Nanobody substitutions at the surface of the Escherichia coli chaperone EcpB

The nanobody covers a patch of strands and loops on EcpB, a probable fimbrial chaperone from Escherichia coli. This surface combines hydrophobic side chains, accessible backbone groups, an acidic loop and several arginines. All structures and binding outcomes here are computed predictions, and none comes from an experiment.

Target sequence: LDVGDISSFMNSDSSTLSKTIKNSTDSGRLINIRLERLSSPLDDGQVISMDKPDELLLTPASLLLPAQASEVIRFFYKGPADEKERYYRIVWFDQALSDAQRDNANRSAVATASARIGTILVVAPRQANYHFQYANGSLTNTGNATLRILAYGPCLKAANGKECKENYYLMPGKSRRFTRVDTADNKGRVALWQGDKFIPVK

Starting nanobody: QVQLQESGGGLVQAGGSLRLSCTTSGFTFSPKYMSWFRQAPGEEREFVGRIRWSDGATRYADSVKGRFTISRDNAKNTFYLQMNSLKTEDTAVYYCAAVFNEFLSGYWGQGTQVTVSS

Structure prediction before any mutation:
């Protein structure tokens, strides 16, 4: 099962997001999809309760996906219109249709035919305040929404003329230094995305 | 298909040692991290530690630092959690995960039970 991007972003001005999934195998697959709200998308994150029961919805939550077929999964944010950025794990359960139709008493065969995929969905604050500081090679997110930051240009540790690129998610209140690109070089560039808006920094 | 399989769980006396294995297959590209998590009954899932694929740099939760060690065998596509000086509070289901960015996006194993008796 191909689930597309492993990190997805719903912009502040959108209440929906679509993801296309594809069964790249030669057999039918049964797909079940769950949502978990997270306190953080990082390794210290915990599963927490949604602020209200229908805060984030998806459709379809269960489907049969034929061999080589694609389908669109749609996500809808109906939660509070506040300044909070929200994080969710999309849990994709993928199993071969032939195993789903067989006797489930053979659990070892069913376990080897199924997969769990976890992807992250970030819902930007409905009331986004984008701000950043760049000083001394360090980029700090002083706003309330995650920035997608990038650097490109000459490599710090490479032969003459080699180009490097590095990308990160920079959560509110965090700072980052670039470690592969020579951002002090005249040809070194730093930029970021505020939602869909591209911002040159250097 | 990407698969992660934990093994090596079991029952062990407090103060003892245990080594968990995570065998990986079906990756088309390298993850950013290989991570271990644990979950005790009625508790939240807890980060244990990770190893960066590119350079082998490790990080551990404070609760296990100095007692647990993560290592990797490139030839076997396997990474390990060596658990020493085990305590009853280490009792949990242990999960390995292949993580592909700084967010916890990726693949999880089924988990293996570790029980530490007094």
């Amino acid at each position: 099962l191909d689930v597309g991007d492993i990190s997805s972003f719903m912009n502040s001005d959108s209440s929906t997001l679509s993801k296309t999934i594809k069964n790249s195998t030669d057999s039918g697959r049964l797909i079940n999809i769950r949502l978990e709200r997270l306190s953080s998308p990082l390794d210290d994150g915990q599963v927490i309760s949604m602020d209200k029961p229908d805060e984030l919805l998806l459709t379809p939550a269960s489907l049969l996906l034929p061999a080589q077929a694609s389908e669109v999964i749609r996500f809808f944010y109906k939660g509070p219109a506040d300044e909070k950025e929200r994080y969710y794990r999309i849990v994709w359960f993928d199993q071969a249709l032939s195993d789903a139709q067989r006797d489930n008493a053979n659990r070892s065969a069913v376990a080897t035919a199924s997969a769990r995929i976890g992807t992250i969905l970030v819902v930007a604050p409905r009331q986004a305040n984008y701000h950043f500081q760049y000083a001394n090679g360090s980029l700090t997110n002083t706003g309330n929404a995650t920035l997608r930051i990038l650097a490109y240009g000459p490599c710090l540790k490479a032969a003459n003329g080699k180009e490097c690129k590095e990308n990160y998610y920079l959560m509110p209140g965090k700072s980052r230094r670039f470690t592969r690109v020579d951002t002090a070089d005249n040809k070194g560039r730093v930029a970021l995305w505020q939602g869909d808006k591209f911002i040159p920094v250097k | 298909q990407v698969q992660l399989q934990e093994s090596g769980g079991g029952l062990v006396q407090a103060g003892g040692s245990l080594r968990l294995s995570c065998t990986t297959s079906g990756f088309t590209f390298s993850p950013k991290y290989m991570s271990w998590f644990r979950q005790a009954p009625g508790e939240e899932r807890e980060f244990v530690g990770r190893i960066r694929w590119s350079d082998g740099a490790t990080r551990y939760a404070d609760s296990v630092k100095g007692r647990f060690t993560i290592s990797r065998d490139n030839a076997k596509n396997t990474f390990y959690l060596q658990m020493n000086s085990l305590k009853t509070e280490d009792t949990a289901v242990y999960y390995c995960a292949a993580v592909f960015n700084e967010f916890l996006s990726g693949y999880w194993g089924q988990g293996t039970q570790v029980t530490v008796s007094s």

Numbering runs sequentially along each chain, without an antibody scheme. In the starting model, binder residues Phe100 to Tyr107 of CDR3 lie across the patch, while Arg50 and Arg59 of CDR2 form salt bridges with target Asp43. Each step is compared with the parent sequence, meaning the best design up to that point.

Step 1. After p.Leu104Ser, p.Ser105Trp and p.Tyr107Glu in CDR3, the predicted affinity for EcpB is lower. In the parent, Leu104 rests against target Leu42 and Asp43, and Tyr107 against target Ile117. Ser105 hydrogen bonds to target Ser7 and the backbone of Ile6 and Ile120. The variant cannot be placed reliably, so lost packing and crowding by tryptophan are only plausible explanations. The parent stays.

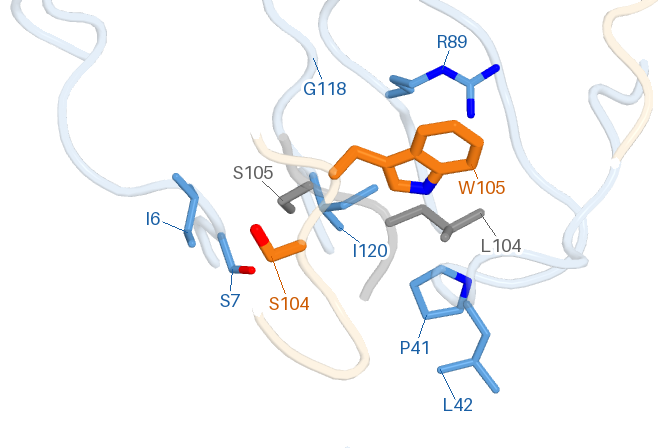
The sites of p.Ser105Trp and p.Leu104Ser, with old side chains in gray, new ones in orange and target residues, including Ile6, Ser7 and Leu42, in blue. Here and below, any dashes link polar atoms that lie close in one sampled model; the text counts only contacts that most of the models share.

Step 2. Combining p.Glu102Ile, p.Phe103Ile and p.Tyr107Trp produces looser predicted binding than the parent sequence. Binder Glu102 lies against target Tyr168 and Tyr169 and hydrogen bonds to the latter's backbone. Binder Phe103 sits among target Pro41, Leu42, Ile120, Val122, Tyr169 and Met171. Isoleucine offers neither a polar group nor a broad ring, which may explain the loss, although the new binding geometry is uncertain. Nothing is carried forward.

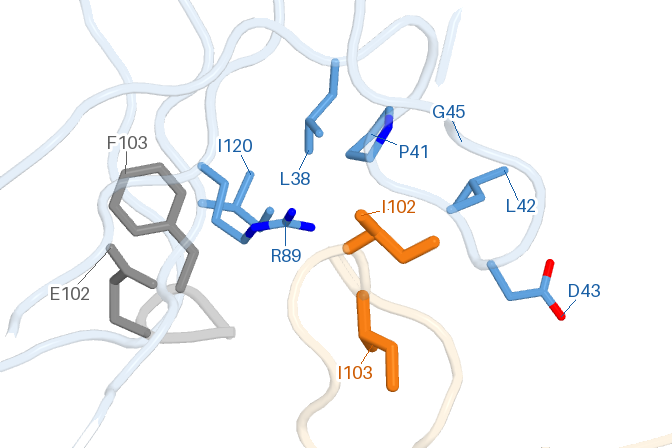
The substitutions p.Glu102Ile and p.Phe103Ile near target Pro41, Leu42 and Ile120, with the old binder overlaid on the new pose.

Step 3. Under p.Phe103Leu and p.Gly106Met, the predicted affinity hardly moves. Leucine keeps position 103 hydrophobic, while methionine adds a side chain where the binder's glycine pairs backbone to backbone with target Gly118. The model finds no dependable arrangement for this variant, so the tie is weak evidence that either substitution is accommodated. The parent is retained.

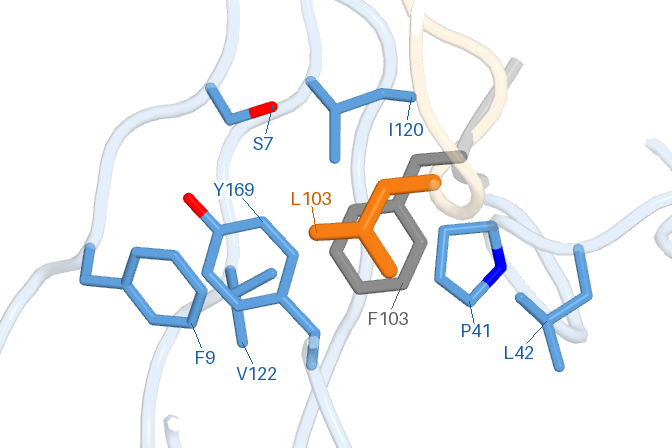
The site of p.Phe103Leu with target Phe9, Pro41, Leu42, Ile120, Val122 and Tyr169.

Step 4. After p.Glu102Ala, p.Ser105Asn and p.Tyr107Met, the computed affinity is about the same. Alanine removes the group that bonds to the backbone of target Tyr169, asparagine puts a larger amide in place of the serine hydroxyl, and methionine replaces the ring on target Ile117. With the variant's placement unresolved, the contacts cannot explain the tie. The starting design remains the parent.

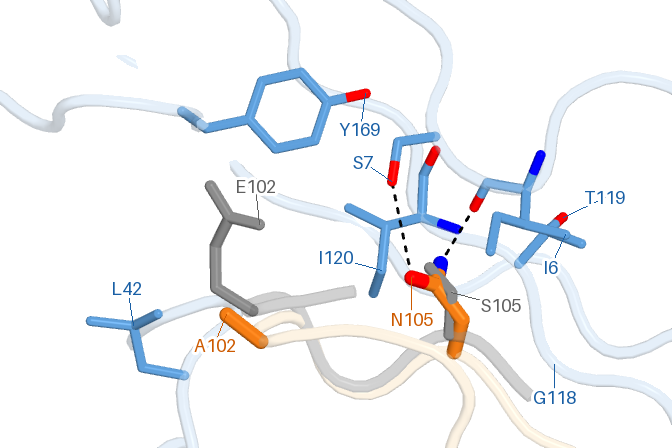
The substitutions p.Ser105Asn and p.Glu102Ala with target Ile6, Ser7, Ile120 and Tyr169.

Step 5. Introducing p.Phe29Arg, p.Asn101Asp and p.Leu104Gly produces tighter predicted binding than the parent sequence. In CDR1, binder Arg29 grazes target Ile6, whereas phenylalanine has no lasting contact. Asp101 keeps asparagine's hydrogen bond to target Ser7 and leans on Ile6 instead of Tyr169. Gly104 keeps the backbone bond to target Pro41 but gives up leucine's packing.

Elsewhere, binder Ser35 gains a hydrogen bond to target Asp43, binder Arg59 switches to target Asp44, and binder Phe100 leaves target Ile6. No single substitution can take the credit, and all three pass into the new parent.

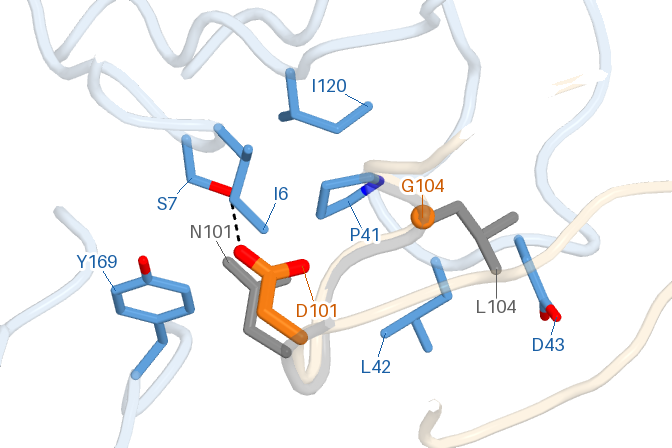
The sites of p.Leu104Gly and p.Asn101Asp beside target Ile6, Ser7, Pro41 and Tyr169.

Step 6. Under p.Ser35Asn and p.Ser105Gln, the modelled affinity moves sharply downward. Both binder serines make hydrogen bonds in the parent, Ser35 of CDR1 to target Asp43 and Ser105 to target Ser7 and nearby backbone. Amides can also hydrogen bond, but their extra length may not suit the spacing. No trustworthy pose is available to check this, and the pair is dropped.

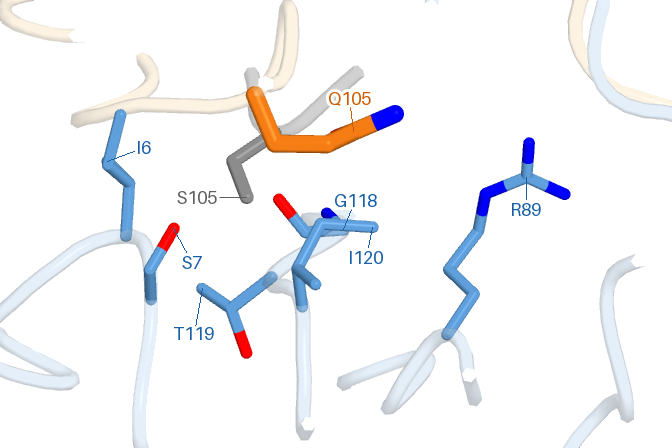
The substitution p.Ser105Gln with target Ile6, Ser7, Thr119 and Ile120.

Step 7. After p.Arg29Phe, p.Trp53Leu and p.Val99Leu, the expected affinity is essentially unchanged. Binder position 29 loses its faint touch on target Ile6, while positions 53 in CDR2 and 99 in CDR3 have no persistent contact before or after. Binder Gln3 and Gln5 reach target Ala113 and Thr112, and binder Ser35 releases target Asp43. These shifts may offset each other or simply matter little. The parent stays.

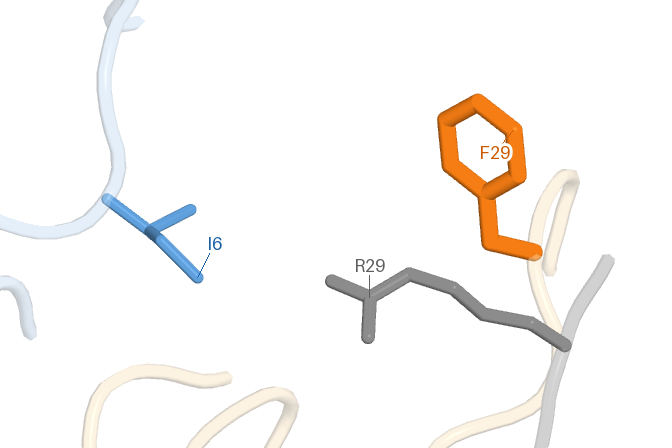
The site of p.Arg29Phe with target Ile6.

Step 8. Pairing p.Val99Ile with p.Gly104Leu produces much tighter predicted binding than the parent sequence. Binder residue 99 still has no regular target partner, and Leu104 makes the same backbone bond to target Pro41 as glycine. Some contacts with target Asp43 and Asp44 even disappear, so the contacts do not explain the gain. One possibility is that leucine, being less flexible than glycine, helps hold CDR3 in shape. Both substitutions are carried forward.

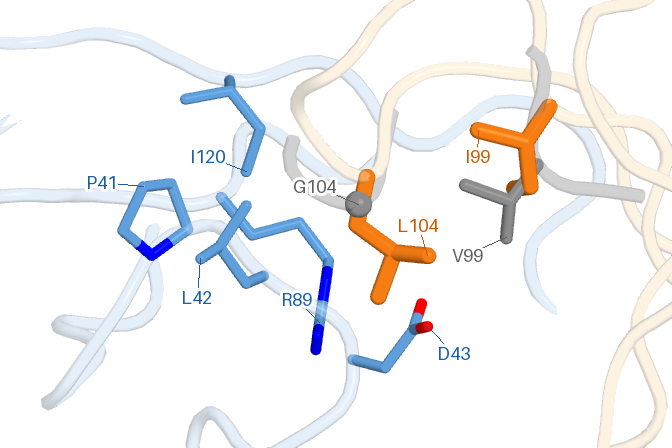
The substitutions p.Gly104Leu and p.Val99Ile with target Pro41, Leu42, Asp43 and Arg89.

Step 9. Under p.Glu102Ile, p.Ser105Val and p.Gly106Met, the predicted affinity falls steeply. In this parent, binder Glu102 also forms a salt bridge with target Arg176. The substitutions remove that charge and the Ser105 hydroxyl, and add bulk opposite target Gly118. Nonpolar side chains probably serve these polar partners poorly, though the model cannot settle on a complex. The parent is kept.

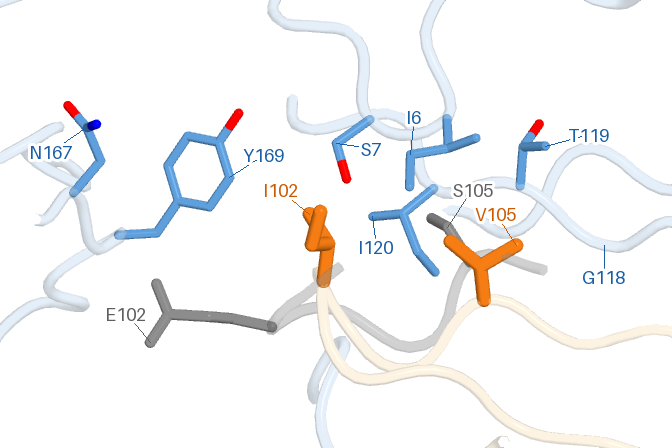
The sites of p.Ser105Val and p.Glu102Ile with target Ile6, Ser7, Ile120 and Tyr169.

Step 10. After p.Arg50Lys, p.Trp53Leu and p.Ile99Val, the computed affinity is higher. Binder Lys50 preserves the positive charge and the salt bridge to target Asp43, while positions 53 and 99 remain without stable target contacts. Binder Glu102 loses its packing against target Tyr169, so the interface offers no obvious reason for the improvement. This variant becomes the parent, and it suggests that Ile99 is dispensable.

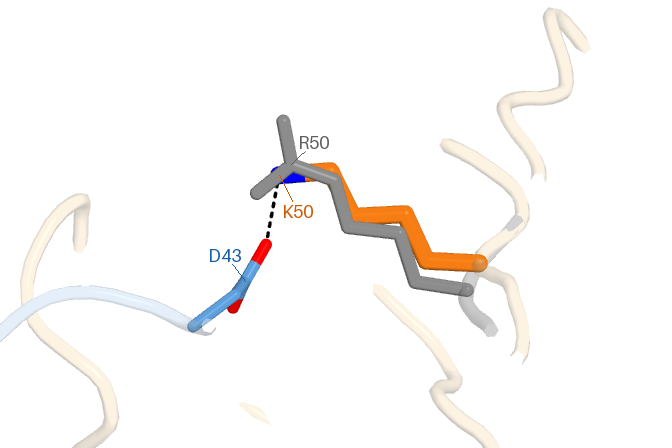
The substitution p.Arg50Lys beside target Asp43.

Step 11. Together, p.Leu53Thr, p.Leu104Gly and p.Ser105Ala produce far looser predicted binding than the parent sequence. Here the backbone of binder Leu104 bonds to target Pro41 and Arg89, whereas glycine only brushes Pro41. Ala105 still touches target Ile6 but lacks serine's hydrogen bonds, and Thr53 stays out of the interface. The salt bridge from binder Glu102 to target Arg176 also goes, suggesting that a longer stretch of CDR3 loosens. None of the three is kept.

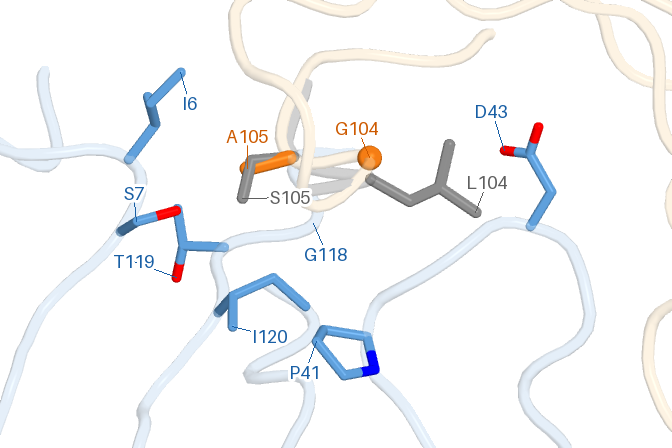
The sites of p.Ser105Ala and p.Leu104Gly with target Ile6, Ser7, Pro41 and Ile120.

Step 12. Under p.Lys50Arg, p.Arg52Ser and p.Ser105Val, the modelled affinity moves far downward. Binder Arg50 maintains the bridge to target Asp43, and neither residue at CDR2 position 52 engages EcpB consistently. Val105 lies against target Ile6, Thr119 and Ile120 without serine's hydrogen bonds, and binder Asp101 loses its bonds to target Ser7 and Tyr169. The added packing seems a poor trade for that polar network. The parent stands.

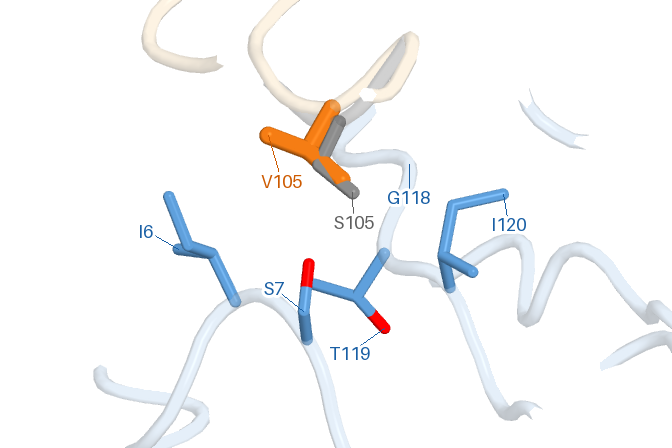
The substitution p.Ser105Val among target Ile6, Ser7, Thr119 and Ile120.

Step 13. After p.Arg29Phe, p.Lys50Arg and p.Leu104Gly, the predicted affinity is much lower. Binder position 29 has no lasting contact either way, and Arg50 touches target Asp43 without a salt bridge. Gly104 holds its backbone bond to target Pro41 but loses the one to Arg89. Binder Arg59 also loses its bridge to target Asp43, present in this parent, and binder Asp101 leaves target Tyr169. A more flexible loop and weaker charge pairing could both contribute. The variant is set aside.

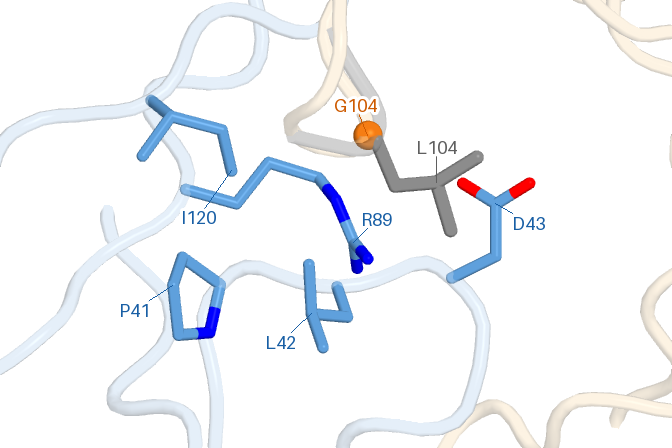
The site of p.Leu104Gly with target Pro41, Leu42, Asp43 and Arg89.

Step 14. Combining p.Arg29Phe, p.Val99Ile and p.Ser105Ala produces predicted binding roughly equivalent to that of the parent sequence. Binder positions 29 and 99 remain uninvolved in regular contacts. Ala105 gives up serine's hydrogen bonds and nestles against target Ile6 and Thr119, while binder Gln3 picks up target Thr112. Alanine thus appears tolerable in this setting, which points to Gly104, alone or in combination, as the likelier problem in step 11. The parent is unchanged.

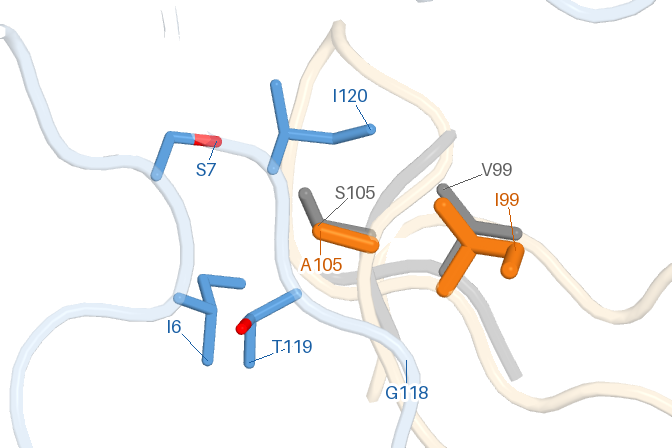
The substitutions p.Ser105Ala and p.Val99Ile with target Ile6, Ser7 and Thr119.

Step 15. Under p.Asp101Ser, p.Phe103Ile and p.Gly106Phe, the expected affinity drops a long way. Serine shortens the side chain that bonds to target Ser7 and Tyr169. Isoleucine removes the ring from the hydrophobic cluster, which now includes target Phe9, and phenylalanine adds bulk opposite target Gly118. Any of these could be costly, and the resulting pose is too uncertain to distinguish them. All are discarded.

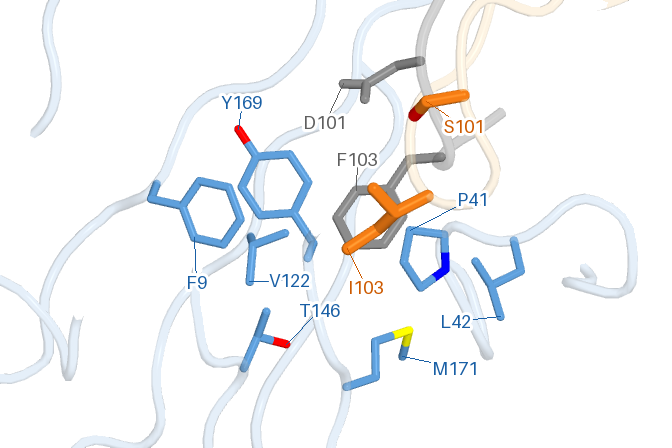
The sites of p.Phe103Ile and p.Asp101Ser with target Phe9, Val122, Tyr169 and Met171.

Step 16. After p.Glu102Trp and p.Phe103Val, the computed affinity is far lower. Tryptophan cannot reproduce glutamate's salt bridge to target Arg176, and valine is probably too small to span the cluster from target Leu42 to Met171. This reading rests on the parent's contacts, since the variant has no reliable placement. The parent stays.

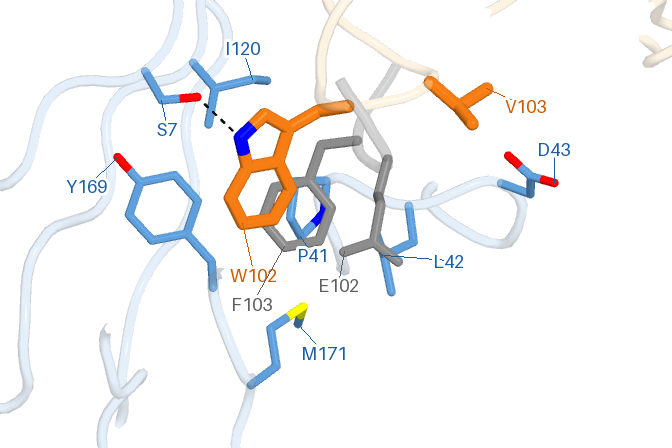
The substitutions p.Glu102Trp and p.Phe103Val near target Leu42, Tyr169 and Met171, with the old binder superimposed on the new pose.

Step 17. Introducing p.Lys50Arg, p.Leu104Lys and p.Ser105Val produces much looser predicted binding than the parent sequence. Arginine conserves the charge facing target Asp43, but valine removes the hydroxyl that bonds to target Ser7. Lys104 adds a positive charge at a position whose backbone bonds to target Arg89, so repulsion is possible. The model leaves the complex unresolved, and nothing is carried forward.

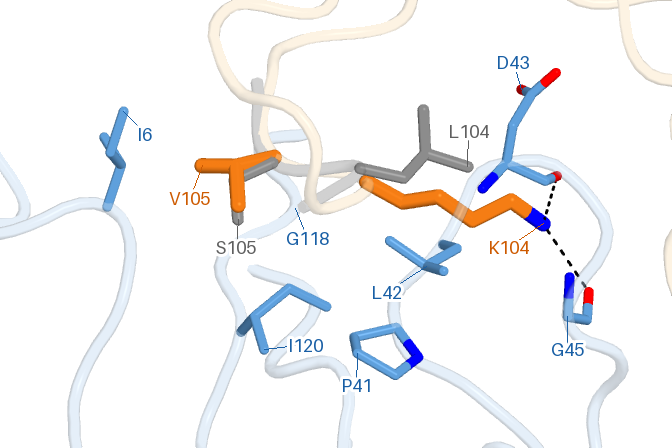
The sites of p.Leu104Lys and p.Ser105Val with target Ile6, Pro41, Asp43 and Ile120.

Step 18. Under p.Arg29Phe, p.Lys50Arg and p.Ser105Val, the predicted affinity moves strongly downward. No credible pose emerges. Binder Phe29 is tolerated in steps 7 and 14, and Arg50 can pair with target Asp43, so suspicion falls mainly on Val105. Its branched side chain may fit poorly where serine approaches the target backbone, although a contribution from Arg50 cannot be excluded. The parent is retained.

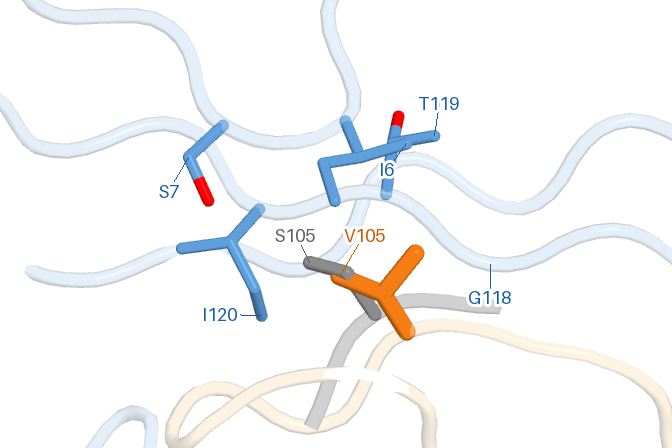
The substitution p.Ser105Val with target Ile6, Ser7, Gly118 and Ile120.

Step 19. After p.Ser105Leu, p.Gly106Tyr and p.Tyr107Trp, the modelled affinity is much lower. Leu105 contacts target Ile6, Gly118 and Thr119. Tyr106 keeps the backbone bond to target Gly118 and adds a hydrogen bond to Arg89, while Trp107 covers target Ala115 as well as Ile117. However, serine's hydrogen bonds vanish, binder Asp101 loses its bond to target Ser7, and binder Phe47 and Arg59 lose their interactions with target Asp43. The larger side chains apparently gain their contacts by displacing others. The parent stays.

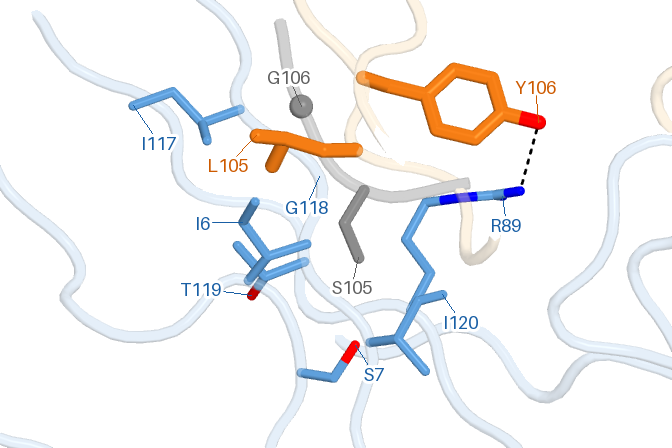
The sites of p.Ser105Leu and p.Gly106Tyr with target Ile6, Arg89, Gly118 and Thr119.

The highest-ranked design is the variant from step 10, which differs from the start by p.Phe29Arg, p.Arg50Lys, p.Trp53Leu and p.Asn101Asp. Its predicted binding is far better than the starting design's, and its interface is modelled with confidence.

Final nanobody: QVQLQESGGGLVQAGGSLRLSCTTSGFTRSPKYMSWFRQAPGEEREFVGKIRLSDGATRYADSVKGRFTISRDNAKNTFYLQMNSLKTEDTAVYYCAAVFDEFLSGYWGQGTQVTVSS

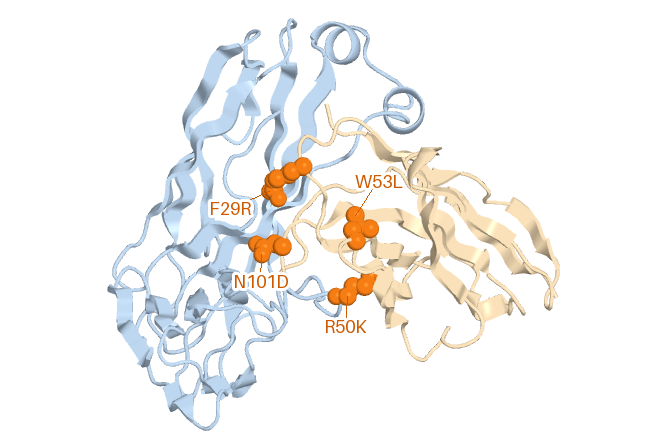
The whole final complex, with EcpB in pale blue, the nanobody in pale orange and side chains that differ from the start as orange spheres.

For this surface, the predictions favor an interface carried by CDR3, although every preference is inferred from grouped substitutions. Binder Phe103 supplies an aromatic ring for the hydrophobic cluster around target Leu42, Ile120 and Tyr169. Acidic residues suit the preceding positions, with Asp101 bonding to target Ser7 and Tyr169, and Glu102 pairing with target Arg176.

Further along the binder loop, the models favor leucine at 104, a small residue at 105 (serine, or in one setting alanine), glycine at 106 opposite target Gly118, and tyrosine at 107 against target Ile117. Outside CDR3, they favor positive charge from Lys50 and Arg59 at target Asp43, supported by framework Phe47. Binder positions 29, 53 and 99 make little direct contact and appear more permissive.

The predictions argue against replacing the binder's ring at 103 with an aliphatic side chain, removing the charge at 102, putting glycine or lysine at 104, and adding branching or bulk at 105 and 106, even where that bulk makes new contacts.